# Side-chain replacements in a minibinder against a Mesorhizobium CHAD protein

The target is a CHAD domain-containing protein from Mesorhizobium.

Target sequence: MTAPFGNHNAQALASRLIDKILPIVAADIEALKRERAGEEAVMRACRDVGAAVDRLDQMKFGPGELPARKSLERKARALARAMERYRDARK

Starting binder: GIKKRAQKVAKPLQELIQEAIRELREEIRDSSLSSSTRRRLRRIIRRLQRIQRRLQSVIRRMQNRDSSDEIEELEEILEELKELLEELKND

Backbone model:
């Protein structure tokens, strides 16, 4: 007599874990990835604002000043949007 | 933030691995198994224990800092666990 009875309980456990538990853990991991991506987007937007400020300082009193101000305004709005999305993602 | 959420993901996974190991040890002990089946289940237990040690290492590293590397390793651990459980389910 082989021992399919011994292996049967382990197979039933594996099926239950795959069907019921692992999808919940996978969803939690995806939420973790979304939160991480939001943090990185905010940090990237912060760096972009800093670079835009440095650029504006370099172009002050010259023909590039207006484009540099417009770029800074765009980066500031992008930072605000990234912060809003990150705040929402943490809920 | 991410550190707390990562630990919330890791704890249920640790408990699942421990439960699976416990059930497999009971299967090996409580039934008359062929030598080949017993060896296969012991090999599965050793793989689960390796996954368990890897998960413990990831959790410890996350307590010191959050990084994308640790989140990615959690995802890899989940996929390895899923593959192992599929092997058990289908054998």
């Amino acid at each position: 007599m082989t021992a399919p009875f011994g292996n049967h309980n382990a197979q039933a456990l594996a099926s239950r874990l795959i069907d019921k538990i692992l999808p919940i853990v996978a969803a939690d991991i995806e939420a973790l990835k979304r939160e991480r991506a939001g943090e990185e987007a905010v940090m990237r937007a912060c760096r972009d604002v800093g670079a835009a400020v440095d650029r504006l300082d370099q172009m002050k009193f010259g023909p590039g000043e207006l484009p540099a101000r417009k770029s800074l305004e765009r980066k500031a709005r992008a930072l605000a949007r990234a912060m809003e999305r990150y705040r929402d993602a943490r809920k | 933030g991410i550190k707390k959420r990562a630990q919330k993901v890791a704890k249920p996974l640790q408990e699942l691995i421990q439960e699976a190991i416990r059930e497999l040890r009971e299967e090996i002990r409580d039934s008359s198994l062929s030598s080949s089946t017993r060896r296969r289940l012991r090999r599965i237990i050793r793989r689960l224990q390796r996954i368990q040690r890897r998960l413990q290492s990831v959790i410890r590293r996350m307590q010191n800092r959050d990084s994308s590397d640790e989140i990615e390793e959690l995802e890899e651990i989940l996929e390895e666990l899923k593959e192992l459980l599929e092997e058990l389910k289908n054998d």

All structures and outcomes here come from computed predictions, and none has been measured.

## Design 1: L13K, L16I, S34V, L74V

In binder helix 1, Leu13 rests on target Val25, and Leu16 on target Leu17 and Ile21. Loop residue Ser34 has no steady partner, while Leu74 in helix 3 grazes target Ile29 and Leu32.

With these replacements, predicted affinity falls, and the starting binder remains the parent sequence. No reliable pose emerges. A charged lysine facing target Val25 is a plausible culprit, though it is not tested alone.

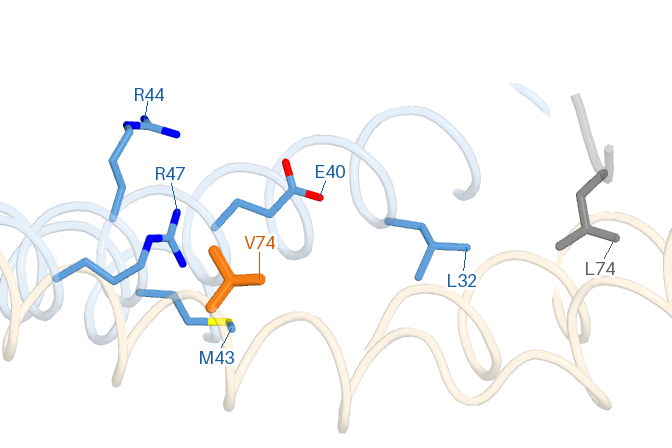
L74V laid onto the parent's pose near target Leu32, Met43 and Arg47, with the old side chain gray, the new one orange and target residues blue. Only one of the repeated predictions is pictured each time, with dashes for its possible hydrogen bonds; the discussion ignores those that don't recur across predictions.

## Design 2: V9K, L13M, S34E, K89L

Binder Val9 lies against target Asp28 and Ile29, Leu13 against target Val25, and Lys89 in helix 3 against target Ile18. Ser34 has no regular contact.

The computed verdict is detrimental, so the parent stays. The binding mode is again uncertain, but lysine may fit poorly where valine covers a hydrophobic residue.

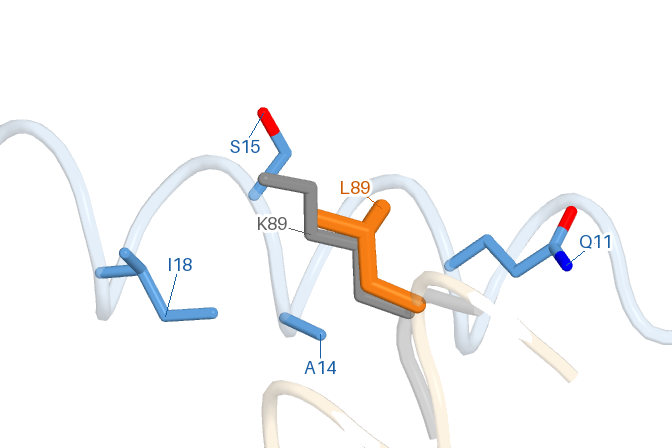
K89L beside target Gln11, Ala14, Ser15 and Ile18.

## Design 3: R5K, E27D, S32P

Binder Arg5 touches target Leu32 and forms a salt bridge with target Glu35. At the far end of helix 1, Glu27 meets target Gly6, Asn9 and Ala10, hydrogen-bonding to the backbone of the latter two. Loop residue Ser32 has no steady partner.

This variant's predicted grip is far tighter, and it becomes the parent sequence. Lys5 keeps the salt bridge, although it nears target Arg90. Asp27 touches target Asn7 and retains the Ala10 bond, and binder Glu72 gains a salt bridge with target Arg36. Pro32 makes no steady contact but may stiffen the loop. Their separate contributions are unknown.

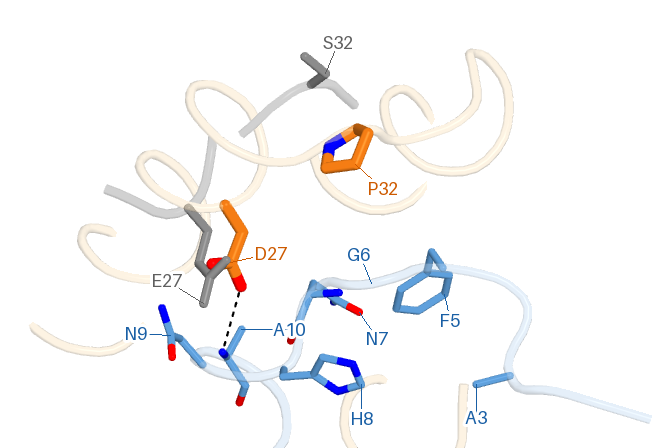
E27D and S32P with the target stretch from Phe5 to Ala10.

## Design 4: L41T, L74W, D91F

Leu41 in binder helix 2 leans on target Asn7. Leu74 only brushes target Ile29, as the terminal Asp91 does target Gln11.

This binder is predicted to engage the target far less tightly than the parent and is dropped. Thr41 loses contact, Trp74 presses on target Val25 and Ile29, and Phe91 forms a backbone hydrogen bond to target Gln11. Binder Glu19 loses its salt bridge to target Arg16. Despite its added contacts, tryptophan may crowd the helices.

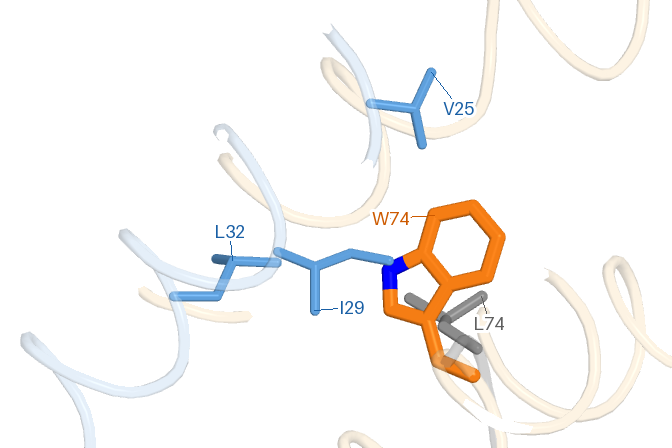
L74W beside target Val25, Ile29 and Leu32.

## Design 5: E23D, S68T, L78Q

Binder Glu23 touches target Leu13, and Ser68 makes a backbone hydrogen bond to target Arg36. Leu78, in the middle of helix 3, sits among target Leu22, Val25, Ala26 and Ile29.

Predicted affinity is greatly decreased relative to the parent, which stands. There is no dependable pose. L78Q is the likeliest cause, since that nonpolar patch offers an amide few hydrogen-bond partners.

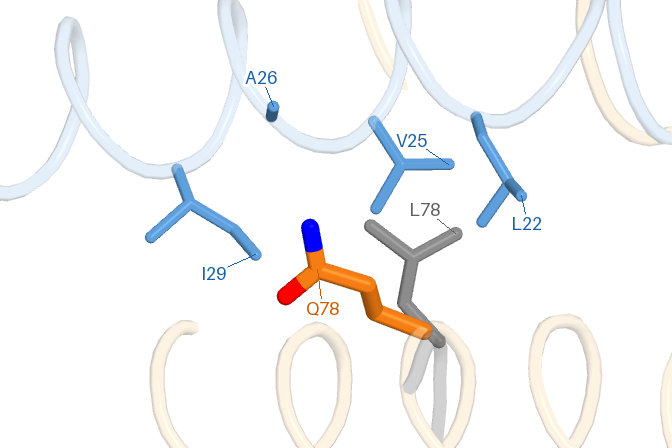
L78Q among target Leu22, Val25, Ala26 and Ile29.

## Design 6: K5V, L24Y, E75D, L81Y

Binder Lys5 pairs with target Glu35, and Leu24 contacts target Ala10. Glu75 lies on target Ile29 and pairs with Lys33, near the like-charged Glu30. Leu81 grazes target Leu22.

With these replacements, modelled affinity falls steeply, and none is kept. The pose is unresolved. Valine cannot make the salt bridge, and the tyrosines may be awkward fits.

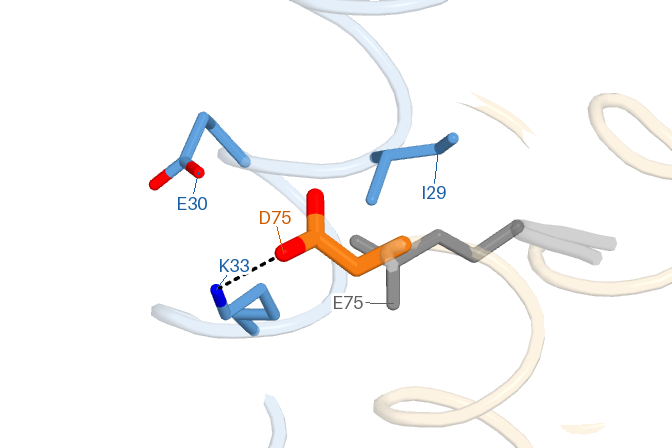
E75D near target Ile29, Glu30 and Lys33.

## Design 7: L24F, L41N, E72L, D91Y

Binder Leu24 and Leu41 touch target Ala10 and Asn7, respectively. Glu72 pairs with target Arg36, and Asp91 skims target Gln11.

The predicted verdict is strongly detrimental, leaving the parent in place. Phe24 hardly reaches target Ala10, Asn41 loses contact, and Tyr91 still only skims Gln11. Leu72 trades the salt bridge for packing on target Lys33. Binder Asp27 and Leu88 also lose interactions with target Ala10, suggesting that this end of the interface loosens.

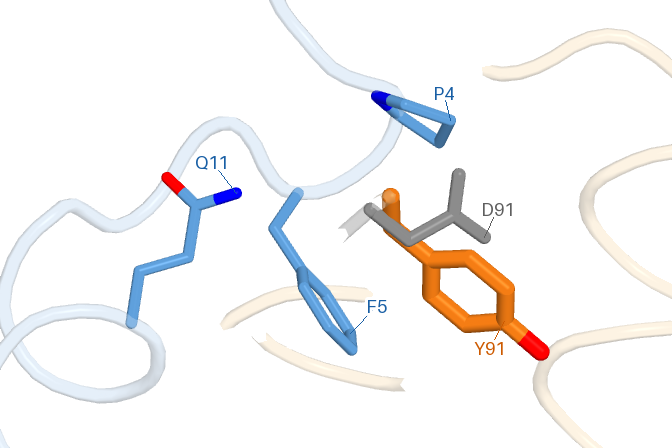
D91Y near target Pro4, Phe5 and Gln11.

## Design 8: L16I, A20V, L41Y, K82H

Binder Leu16 covers target Leu17 and Ile21, and Ala20 brushes target Leu13. Leu41 meets target Asn7, and Lys82 meets target Leu22.

The modelled grip is tighter than before, making this the new parent sequence. Ile16 keeps target Leu17, Val20 lightly touches target Leu13 and Leu17, and Tyr41 grazes target His8 and Gln11. His82 spans target Ile18 and Leu22, and binder Leu85 regains contact with that leucine. Better coverage of the hydrophobic face may explain the gain. L16I also appears in design 1, so it does not ensure either result.

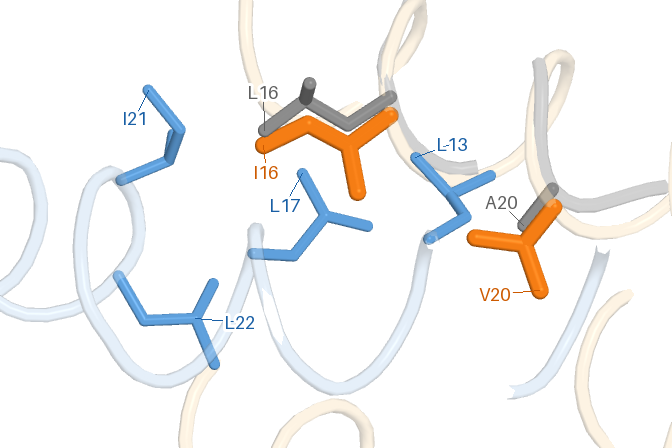
L16I and A20V facing target Leu13, Leu17, Ile21 and Leu22.

## Design 9: V9R, I16W, D27Q, S31L

Binder Val9 rests on target Ile29 and Ile16 on target Leu17. Asp27 hydrogen-bonds to the backbone of target Asn9 and Ala10, while Ser31 has no steady partner.

This binder is expected to engage far less tightly than the parent and is discarded. Arg9 leaves target Ile29 and pairs with Asp28, Trp16 spreads over target Leu13, Arg16, Leu17 and Ile21, and Leu31 stays off the interface. Gln27 loses the hydrogen bonds. Binder Leu13, His82 and Leu85 each lose a hydrophobic partner, perhaps because the bulkier residues prevent close seating.

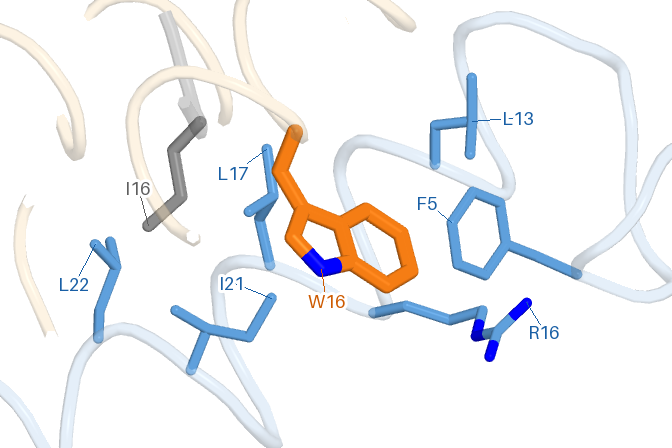
I16W beside target Leu13, Arg16, Leu17 and Ile21.

## Design 10: E23Q, E72D, L88I, D91T

Binder Glu23 touches target Ala10 and Leu13, and Glu72 now lacks a steady partner. Leu88 covers target Ala10, Gln11 and Ala14, with a backbone hydrogen bond to Gln11, which Asp91 only grazes.

Predicted affinity is increased relative to the parent, and all four replacements carry forward. Gln23 adds target Asn9, and Asp72 restores the salt bridge to target Arg36. Ile88 keeps the packing, while Thr91 takes over the backbone bond to target Gln11. The gain may come from securing both ends of the interface.

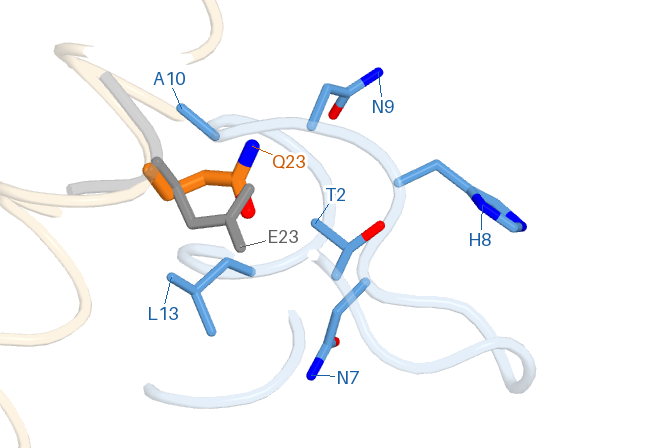
E23Q near target Asn9, Ala10 and Leu13.

## Design 11: I16T, D27S, I71V

In this parent, binder Ile16 contacts target Leu17 and Ile21, Asp27 bonds to the backbone of target Ala10, and Ile71 lies against target Leu32 and Arg36.

With these replacements, computed affinity falls sharply, so the parent is retained. Thr16 keeps its partners but brings a hydroxyl to a nonpolar surface. Ser27 loses the hydrogen bond, and Val71 no longer reaches target Arg36. These smaller side chains probably give up useful reach.

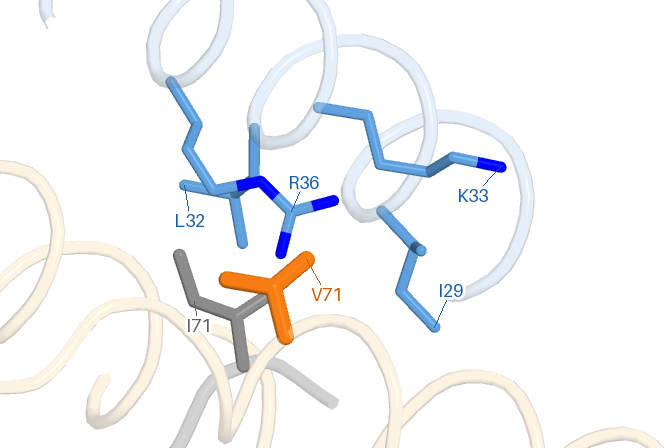
I71V beside target Ile29, Leu32, Lys33 and Arg36.

## Design 12: R38E, E79N, K89L

Binder Arg38 and Glu79 make no steady target contact. Lys89 lightly touches target Gln11, Ala14, Ser15 and Ile18.

The predicted verdict is inconsequential, and the parent is unchanged. Glu38 and Asn79 remain uninvolved, while Leu89 settles more closely on the same patch without evident benefit. Its tolerance here suggests that the other replacements account for design 2.

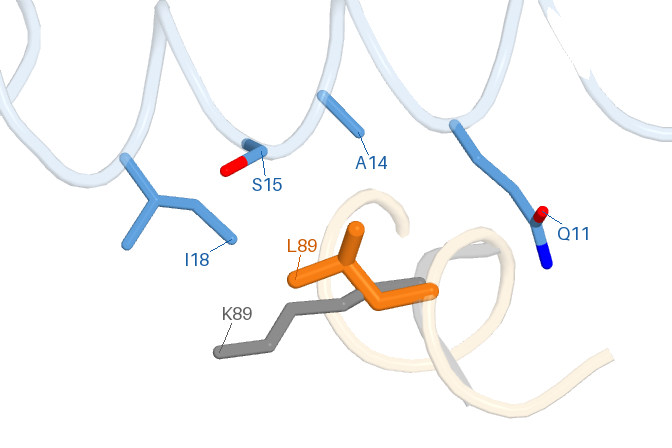
K89L facing target Gln11, Ala14, Ser15 and Ile18.

## Design 13: A6G, V9Q, E75Q, K89E

Binder Ala6 brushes target Leu32, and Val9 rests on target Ile29 and Leu32. Glu75 pairs with target Lys33, and Lys89 skims the patch around target Ala14.

The predicted grip is far looser, and the variant is set aside. No trustworthy pose is found. Glycine may weaken helix 1, Gln75 cannot form the salt bridge, and position 9 again turns polar opposite a hydrophobic surface. Any of these could contribute.

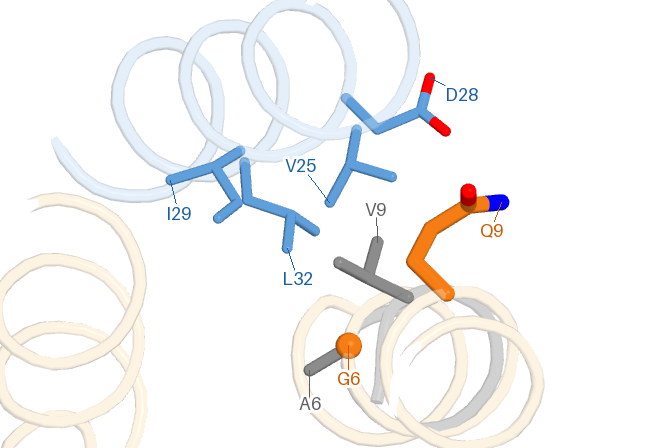
V9Q and A6G laid onto the parent's pose near target Val25, Asp28, Ile29 and Leu32.

## Design 14: G1A, E19D, L81F, E86A

Binder Gly1, Glu19 and Leu81 just reach target Glu35, Leu13 and Leu22, respectively. Glu86 lies on target Ile18.

This binder is predicted to engage about as tightly as the parent, which is kept. Ala1 and Asp19 make only glancing contacts. Phe81 packs against target Leu22, while Ala86 withdraws from target Ile18 and binder Val9 and Leu13 lose some packing. Gains and losses may cancel.

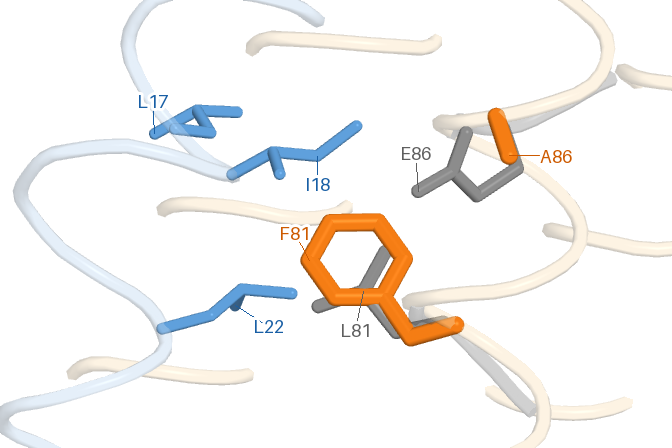
L81F and E86A near target Leu17, Ile18 and Leu22.

## Design 15: L24K, L74Y, L85M, E86K

Binder Leu24 contacts target Ala10, and Leu74 grazes target Ile29. Leu85 nestles among target Ala14, Leu17, Ile18 and Leu22, with Glu86 also on Ile18.

Modelled affinity is greatly decreased relative to the parent, so nothing carries forward. The pose shifts: Lys24 and Lys86 keep only faint contact, Met85 loses target Leu22, and binder Lys5 loses its salt bridge. Tyr74 presses on target Val25 and Ile29, as tryptophan does in design 4, again suggesting crowding.

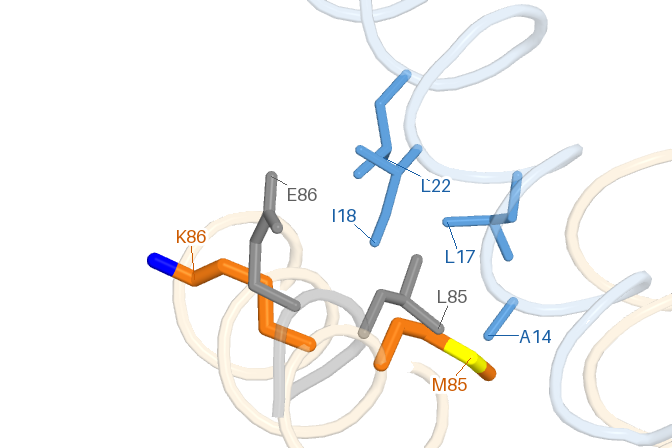
L85M and E86K beside target Ala14, Leu17, Ile18 and Leu22.

## Design 16: Q52L, E75D, E86M

Gln52 in binder helix 2 has no steady partner. Glu75 touches target Ile29 and pairs with Lys33, and Glu86 rests on target Ile18.

With these replacements, predicted affinity stays about where it was, and the parent stands. Leu52 remains uninvolved, Asp75 preserves the salt bridge, and Met86 still covers target Ile18. Either acid seems to serve at position 75, so E75D is unlikely to explain design 6.

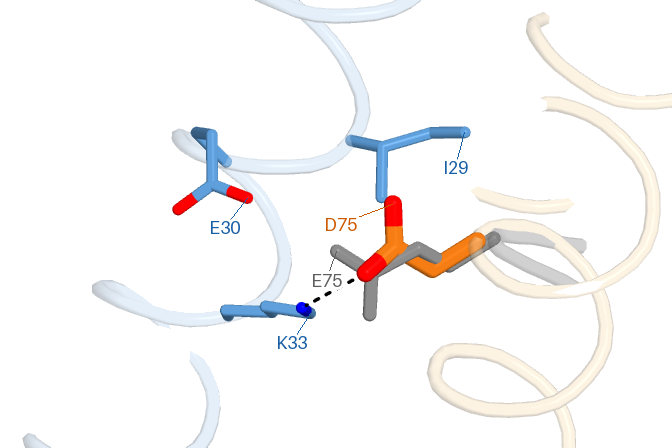
E75D facing target Ile29, Glu30 and Lys33.

## What this target wants from a binder

The best overall is design 10, which also carries the replacements from designs 3 and 8. It has a confidently modelled interface and is predicted to bind far better than the starting binder.

Final sequence: GIKKKAQKVAKPLQEIIQEVIRQLREDIRDSPLSSSTRRRYRRIIRRLQRIQRRLQSVIRRMQNRDSSDEIDELEEILEELHELLEEIKNT

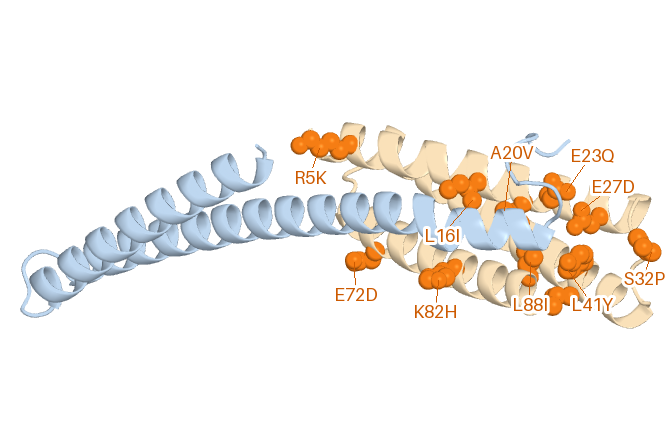
The whole final complex, with the target pale blue, the binder pale orange and side chains that differ from the start as orange spheres.

The predictions favor medium-sized aliphatic side chains along the target's hydrophobic face, from Ala10 to Leu32. Binder Val9, Leu13, Ile16 and Leu24 supply them from helix 1, and Ile71, Leu78, Leu85 and Ile88 from helix 3, with His82 adding cover over target Ile18 and Leu22.

At one end, they favor complementary charges: binder Lys5 opposite target Glu35, Asp72 opposite target Arg36, and an acid at 75 opposite target Lys33. At the other, they favor binder Asp27 bonding to the target's Ala10 backbone, Gln23 and Tyr41 packing nearby, and Thr91 bonding through its backbone to target Gln11.

Designs fare poorly in the predictions with polar or charged residues at binder positions 9, 13, 16, 24 or 78, aromatics at 16, 24, 74 or 91, or glutamine or serine at 27. Positions 38, 52, 79 and 86 look more forgiving. Because every design combines several replacements, these preferences are inferences, strongest where they recur, as at positions 9, 24 and 74.